Fitting an antibody to a charged site on an ArsR-type protein

The site on this target, an HTH arsR-type domain-containing protein from unclassified Thermoplasmatales, mixes lysines and arginines with nearby acids and small polar side chains. An antibody has to displace water from these groups and offer something in return, and any charge it brings to pair with one residue risks repelling a neighbor. All structures and binding effects described here are computed predictions, and none has been measured.

The target sequence is: MQTQDVLGELNDYAGIFKLLGDPTRLHIMAILNLKELCVCELVELLSLSQSNISQHLAKLRSYSLVRERKEAQWIYYSINWERTTLLKEIMGLIRLDKDEIDAIMSFSRKDKCKI

The starting antibody Fv is: VH: EVQLQESGPSLVKPSQTLSLTCSVTGDSITSGFWSWIRKFPGNKLEYMGYIEDEEDTEYHPSLKSRISITRDTSKNQYYLQLNSVTTEDTATYYCASDGTDVWGAGTTVTVSS VL: DIVLTQSPATLSVTPGDSVSLSCRASQSVSNYLHWYQQKSHESPRLLIKYADTLESGIPSRFSGSGSGTDFTLSINSVETEDFGMYFCQQIKSEISTFGGGTKLEIK

Numbering is sequential along each chain, and residues without a heavy-chain or light-chain label belong to the target. At the start, heavy-chain F33 lies against Q55, H56 and K59, while heavy-chain E52, heavy-chain D56 and light-chain E94 form salt bridges to K59. Light-chain Y32 reaches R61, E68, I75 and Y77. Each design is made from the running best and compared with it.

Design 1 carries heavy-chain D53H, in CDR-H2, and the modelled interaction gets stronger. The aspartate sits close to another acid, target D22, whereas the histidine rests against D22 and P23. The gain probably comes from replacing repulsion with a ring that can pack there. This becomes the running best.

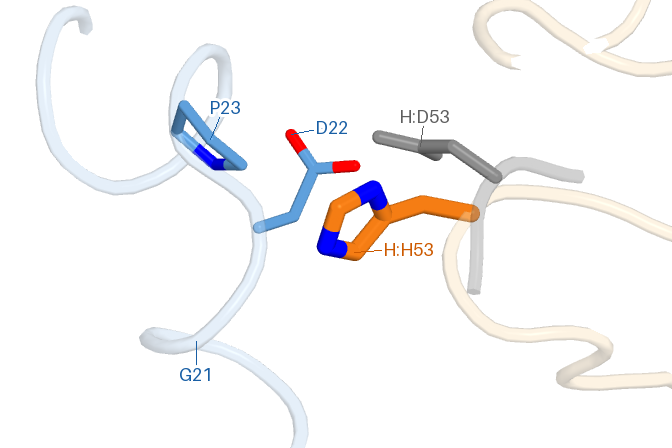
Heavy-chain D53H beside target G21, D22 and P23, with the old side chain gray, the new one orange and the target residues blue. Only one of the repeated predictions is pictured each time, with dashes for its possible hydrogen bonds; some don't hold up in repeat predictions, and the text doesn't count them.

Design 2 combines heavy-chain Y50R + light-chain S93R, and computed binding drops sharply. The CDR-H2 tyrosine had hydrogen-bonded to K59, and the CDR-L3 serine only grazed A58. No reliable pose emerges. Extra positive charge near K59 is a plausible problem, though neither arginine can be singled out.

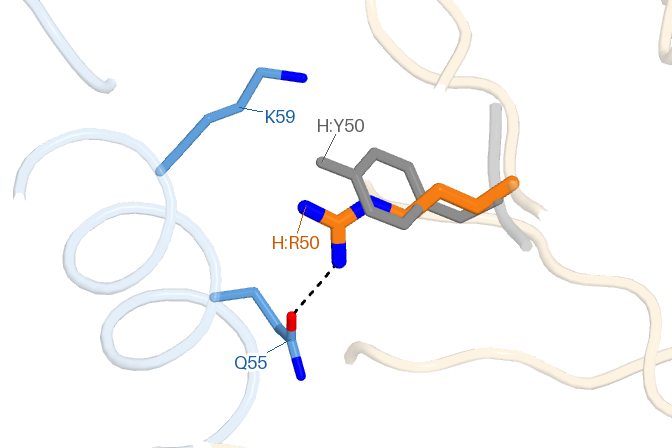
Heavy-chain Y50R with target Q55 and K59.

Design 3, heavy-chain D98S + light-chain Y50F, is inferior by the score. In CDR-H3, serine gives up the aspartate's packing and its hydrogen bond to N52. In CDR-L2, phenylalanine lies against Q50 and S54 but lacks the hydroxyl that bonded to S54. Either polar loss could matter.

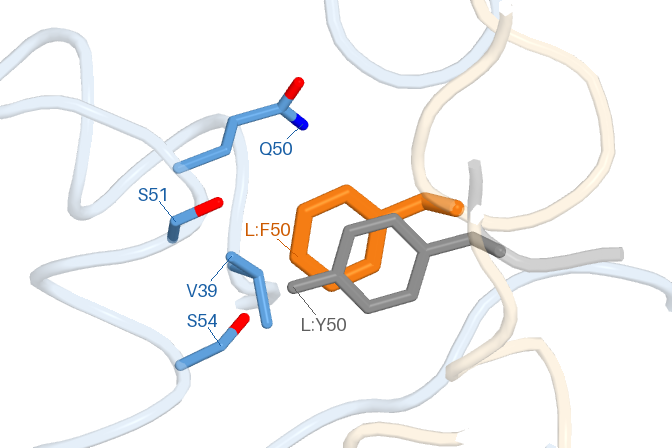
Light-chain Y50F with target V39, Q50, S51 and S54.

With heavy-chain Y50S + light-chain Y32S, design 4 is predicted to be strongly deleterious. The heavy-chain serine loses the bond to K59. The CDR-L1 serine merely brushes R61, where tyrosine had bonded to R61, E68 and Y77 and leaned on I75. The antibody shifts and loses other hydrogen bonds, suggesting that one or both rings help set its position.

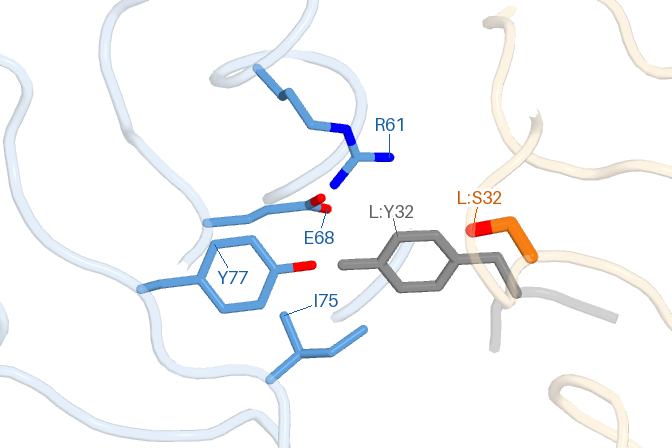
Light-chain Y32S with target R61, E68, I75 and Y77.

Design 5 makes light-chain D52K + E94L, and computed binding is about unchanged. The CDR-L2 lysine finds a new contact with I115. In CDR-L3, leucine gives up the K59 salt bridge but packs along A58, K59 and S62, keeping the backbone bond to Q55. The bridge may be dispensable, or the changes may cancel. Neither edit is kept.

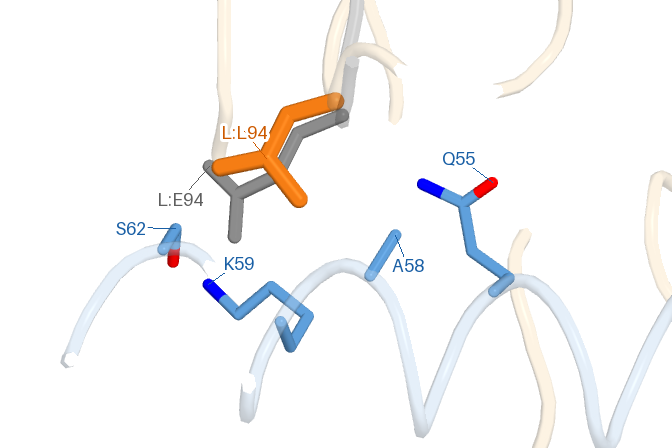
Light-chain E94L with target Q55, A58, K59 and S62.

Design 6, light-chain K92Y + E94T, is superior by the score. Both CDR-L3 residues retain their backbone bonds, to R61 and Q55 respectively. Tyrosine adds packing against R61 and E68 and a hydrogen bond to E68, while threonine sits against A58 and K59 without a salt bridge. Light-chain Y32 loses its hold on R61, E68 and I75, so the new ring appears to take over part of its role. Both edits join the running best.

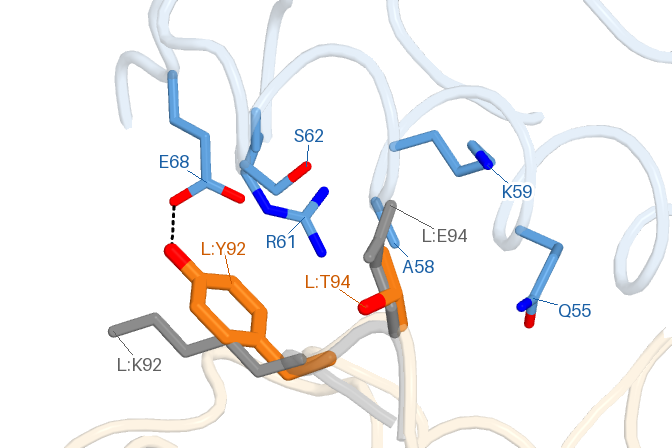
Light-chain K92Y + E94T with target Q55, A58, K59, R61, S62 and E68.

In design 7, heavy-chain F33N + light-chain Y32D, the modelled interaction gets much weaker. The CDR-H1 phenylalanine had covered Q55, H56 and K59, and the tyrosine had contacted S54 and bonded to Y77. The complex can no longer be placed with confidence, perhaps because short polar side chains cannot fill the space these rings leave.

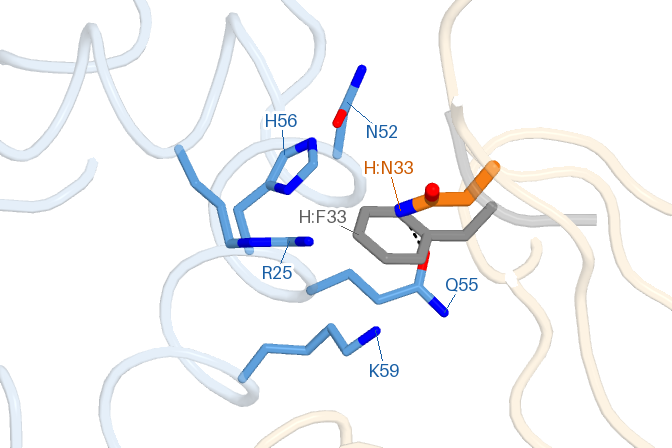
Heavy-chain F33N with target Q55, H56 and K59.

Design 8 pairs heavy-chain E52F + light-chain T94E, and computed binding falls steeply. Phenylalanine removes the CDR-H2 acid that bridged R25 and K59, and the new pose is too uncertain to read. Light-chain E94 was accommodated earlier, which casts suspicion on the phenylalanine, although the surrounding light-chain loop has since changed.

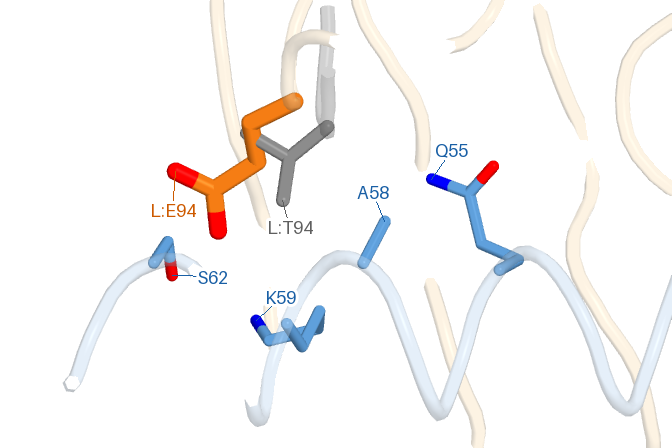
Light-chain T94E, laid onto the earlier pose, with target Q55, A58, K59 and S62.

Design 9, light-chain S93I alone, is predicted to be deleterious. Serine makes only glancing contact with A58 and R61, and isoleucine with A58. The contacts do not explain this loss.

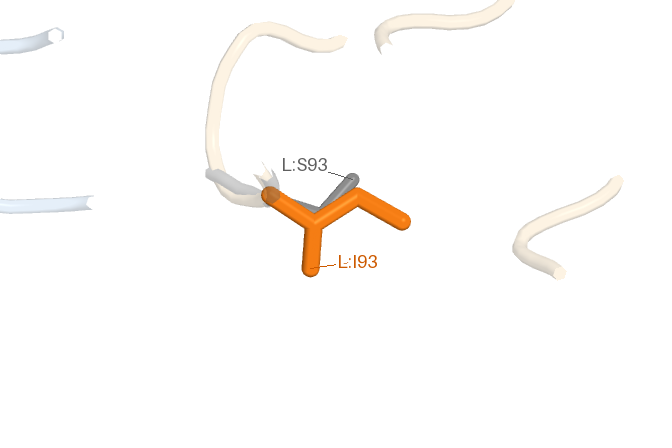
Light-chain S93I, with no target residue near enough to draw.

Design 10 carries heavy-chain H53D + light-chain Y92L, and computed binding goes down. An acid returns beside D22, at the cost of the histidine's packing and its hydrogen bond, in the running best, to the G21 backbone. Leucine keeps only the backbone bond to R61, while light-chain Y32 recovers E68 and I75. The result agrees with design 1, but the leucine's share is unknown.

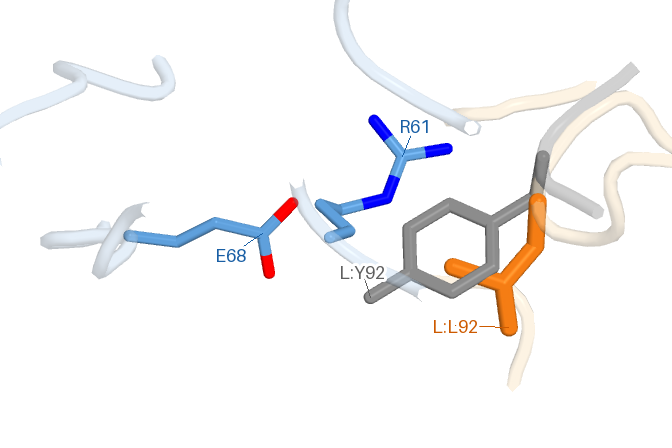
Light-chain Y92L with target R61 and E68.

Design 11, heavy-chain F33G + light-chain T94L, is far inferior by the score. Glycine removes the side chain that lay across Q55, H56 and K59, and no dependable pose remains. Since the same leucine appeared in the neutral design 5, the missing ring is the likelier cause.

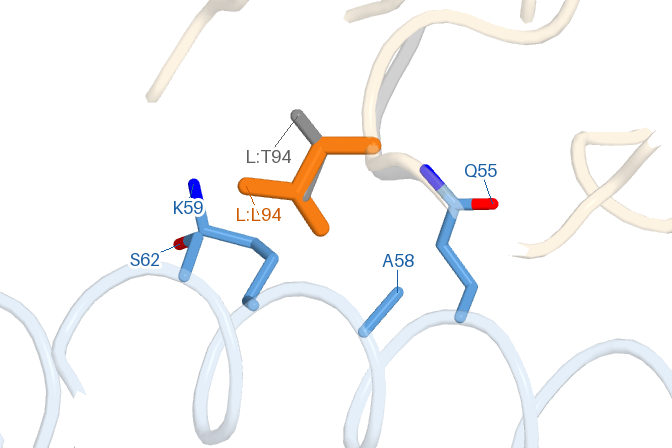
Light-chain T94L, laid onto the earlier pose, with target Q55, A58, K59 and S62.

In design 12, heavy-chain F33Y + light-chain Y92I, the modelled interaction weakens greatly. The new tyrosine bonds to R25 and H56 but no longer packs against K59. Isoleucine loses the packing on R61 and E68 and the bond to E68. Either edit could be responsible, and the new hydrogen bonds may not repay the cost of taking a hydroxyl out of water.

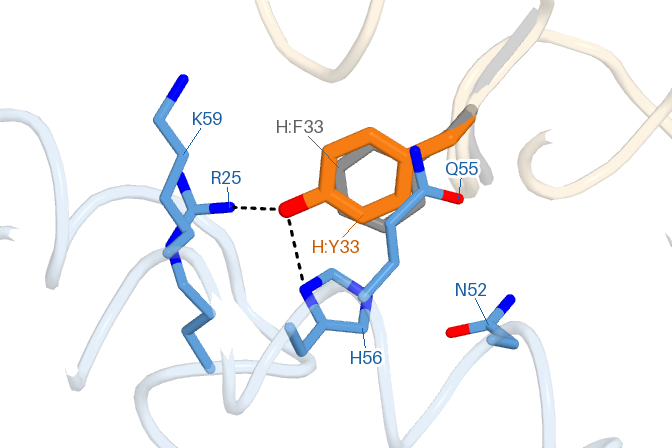
Heavy-chain F33Y with target R25, Q55, H56 and K59.

Design 13, heavy-chain E52Y + D98S, is predicted to be roughly neutral. Tyrosine trades the R25 and K59 salt bridges for a hydrogen bond to D22 and packing on D22 and H56, while serine makes a backbone bond to S51. Heavy-chain H53 loses its contacts, but heavy-chain D56 picks up R25 and heavy-chain E55 makes a backbone bond to K18. These gains, with less repulsion at D22, may offset the losses. The running best stays.

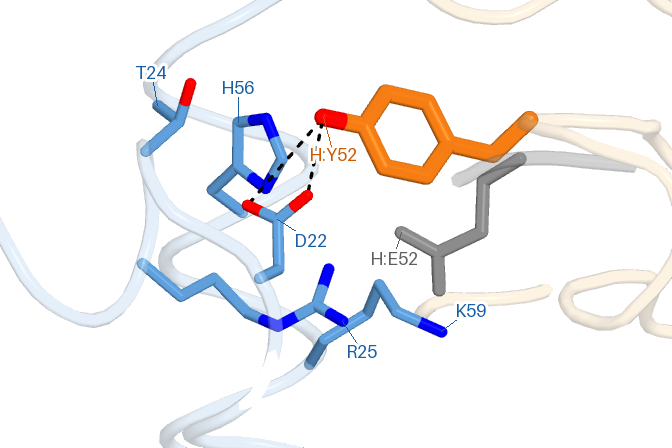
Heavy-chain E52Y with target D22, R25, H56 and K59.

Design 14 makes heavy-chain E52F + light-chain Y92D, and computed binding goes far down. There is no trustworthy pose to inspect. Phenylalanine can form neither the glutamate's salt bridges nor the bond to D22 that tyrosine made, and aspartate replaces a ring with an acid near E68. Both are plausible liabilities.

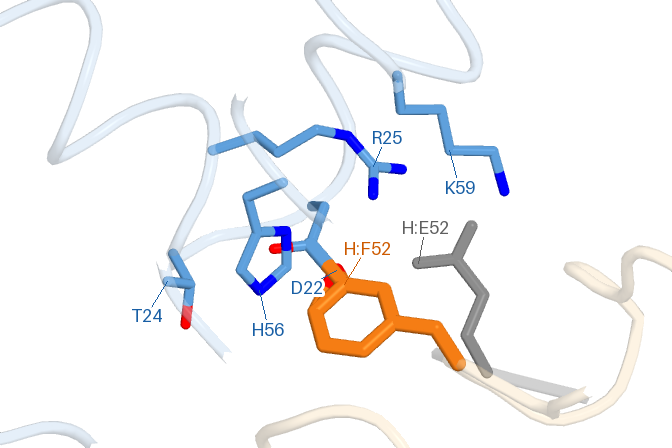
Heavy-chain E52F with target D22, R25, H56 and K59.

With heavy-chain Y50F + G99F, in design 15, the modelled interaction gets stronger. Heavy-chain F50 packs against K59 where tyrosine had hydrogen-bonded. In CDR-H3, where glycine scarcely reached Q55, phenylalanine brings both packing and a backbone bond. Heavy-chain Y47, in the framework, also bonds to Q55, and heavy-chain E58 pairs with K59. Closer enclosure of these target residues seems to outweigh the bonds lost from heavy-chain D101 to S51 and from light-chain T94 to Q55. Both edits are carried forward, their separate contributions unknown.

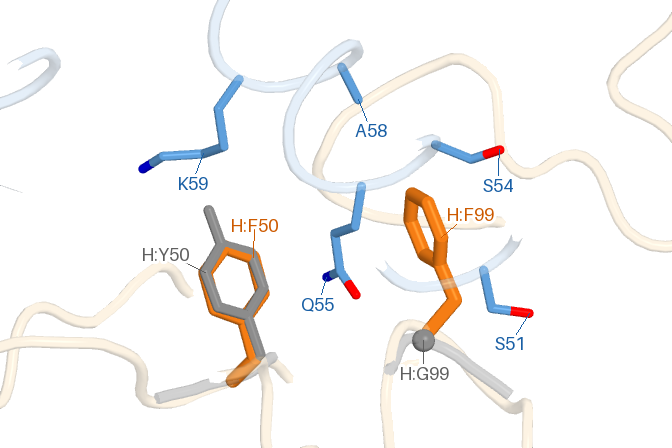
Heavy-chain Y50F + G99F with target S51, S54, Q55, A58 and K59.

Design 16, heavy-chain D56S + light-chain Y92K, is predicted to be severely deleterious. It removes the CDR-H2 acid paired with K18 and the ring against R61 and E68, leaving the pose unresolved. Earlier designs accommodated light-chain K92, which hints that the K18 salt bridge matters, but no edit isolates it.

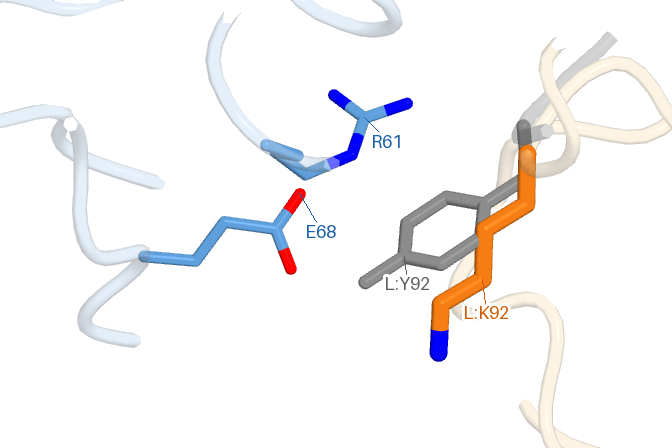
Light-chain Y92K, laid onto the earlier pose, with target R61 and E68.

Design 17 carries heavy-chain F99L + light-chain S30E, and computed binding goes down. Leucine keeps the backbone bond to Q55 and packs along S51, S54 and Q55. The CDR-L1 glutamate reaches I75 but brings its charge close to E68, which serine had only brushed, and light-chain Y92 stops packing on E68. Repulsion is a reasonable explanation, though losing the phenylalanine may contribute.

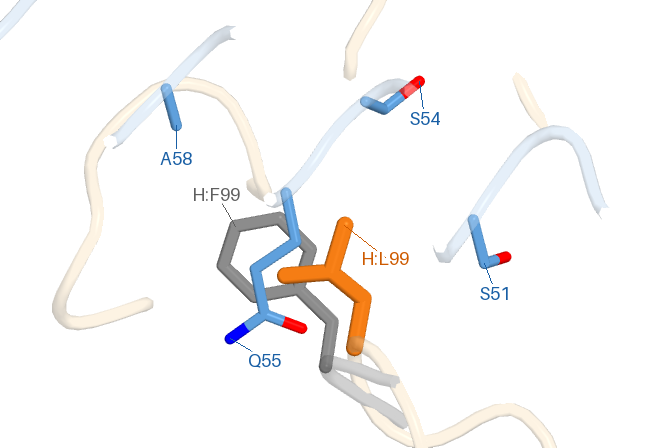
Heavy-chain F99L with target S51, S54, Q55 and A58.

The overall best is design 15, carrying heavy-chain Y50F + D53H + G99F and light-chain K92Y + E94T. Its predicted binding is far better than that of the start, and its interface is modelled with confidence.

Its sequence is: VH: EVQLQESGPSLVKPSQTLSLTCSVTGDSITSGFWSWIRKFPGNKLEYMGFIEHEEDTEYHPSLKSRISITRDTSKNQYYLQLNSVTTEDTATYYCASDFTDVWGAGTTVTVSS VL: DIVLTQSPATLSVTPGDSVSLSCRASQSVSNYLHWYQQKSHESPRLLIKYADTLESGIPSRFSGSGSGTDFTLSINSVETEDFGMYFCQQIYSTISTFGGGTKLEIK

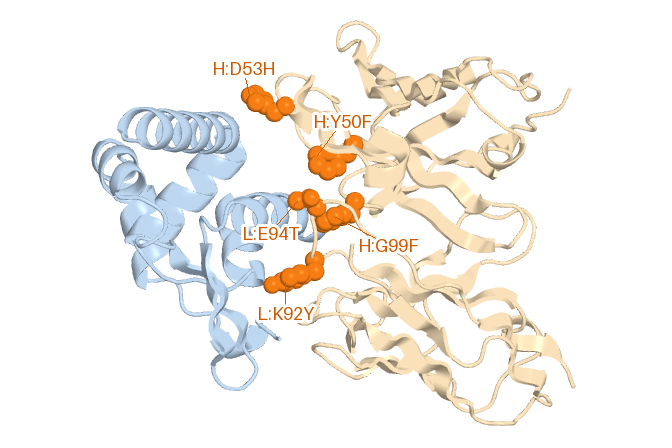
The whole final complex, with the target pale blue, the antibody pale orange and side chains that differ from the start as orange spheres.

The predictions favor a nonpolar center that packs around target Q55, H56 and K59, supplied by phenylalanines at heavy-chain 33, 50 and 99. Around it they favor acids that meet basic partners: heavy-chain E52 with R25 and K59, heavy-chain D56 with K18, and heavy-chain E58 with K59, although tyrosine at heavy-chain 52 is tolerated in one combination. Beside D22, heavy-chain 53 does better as histidine than as aspartate.

On the light-chain side, the favored pattern is tyrosine at 32, 50 and 92, combining packing with hydrogen bonds to Y77, S54 and E68 respectively. Serine suits light-chain 93, and light-chain 94 needs no charge. With the caution that most edits came in pairs, the predictions argue against adding acids beside D22 or E68, crowding arginines near K59, enlarging light-chain 93, and replacing the interface rings with small or aliphatic side chains.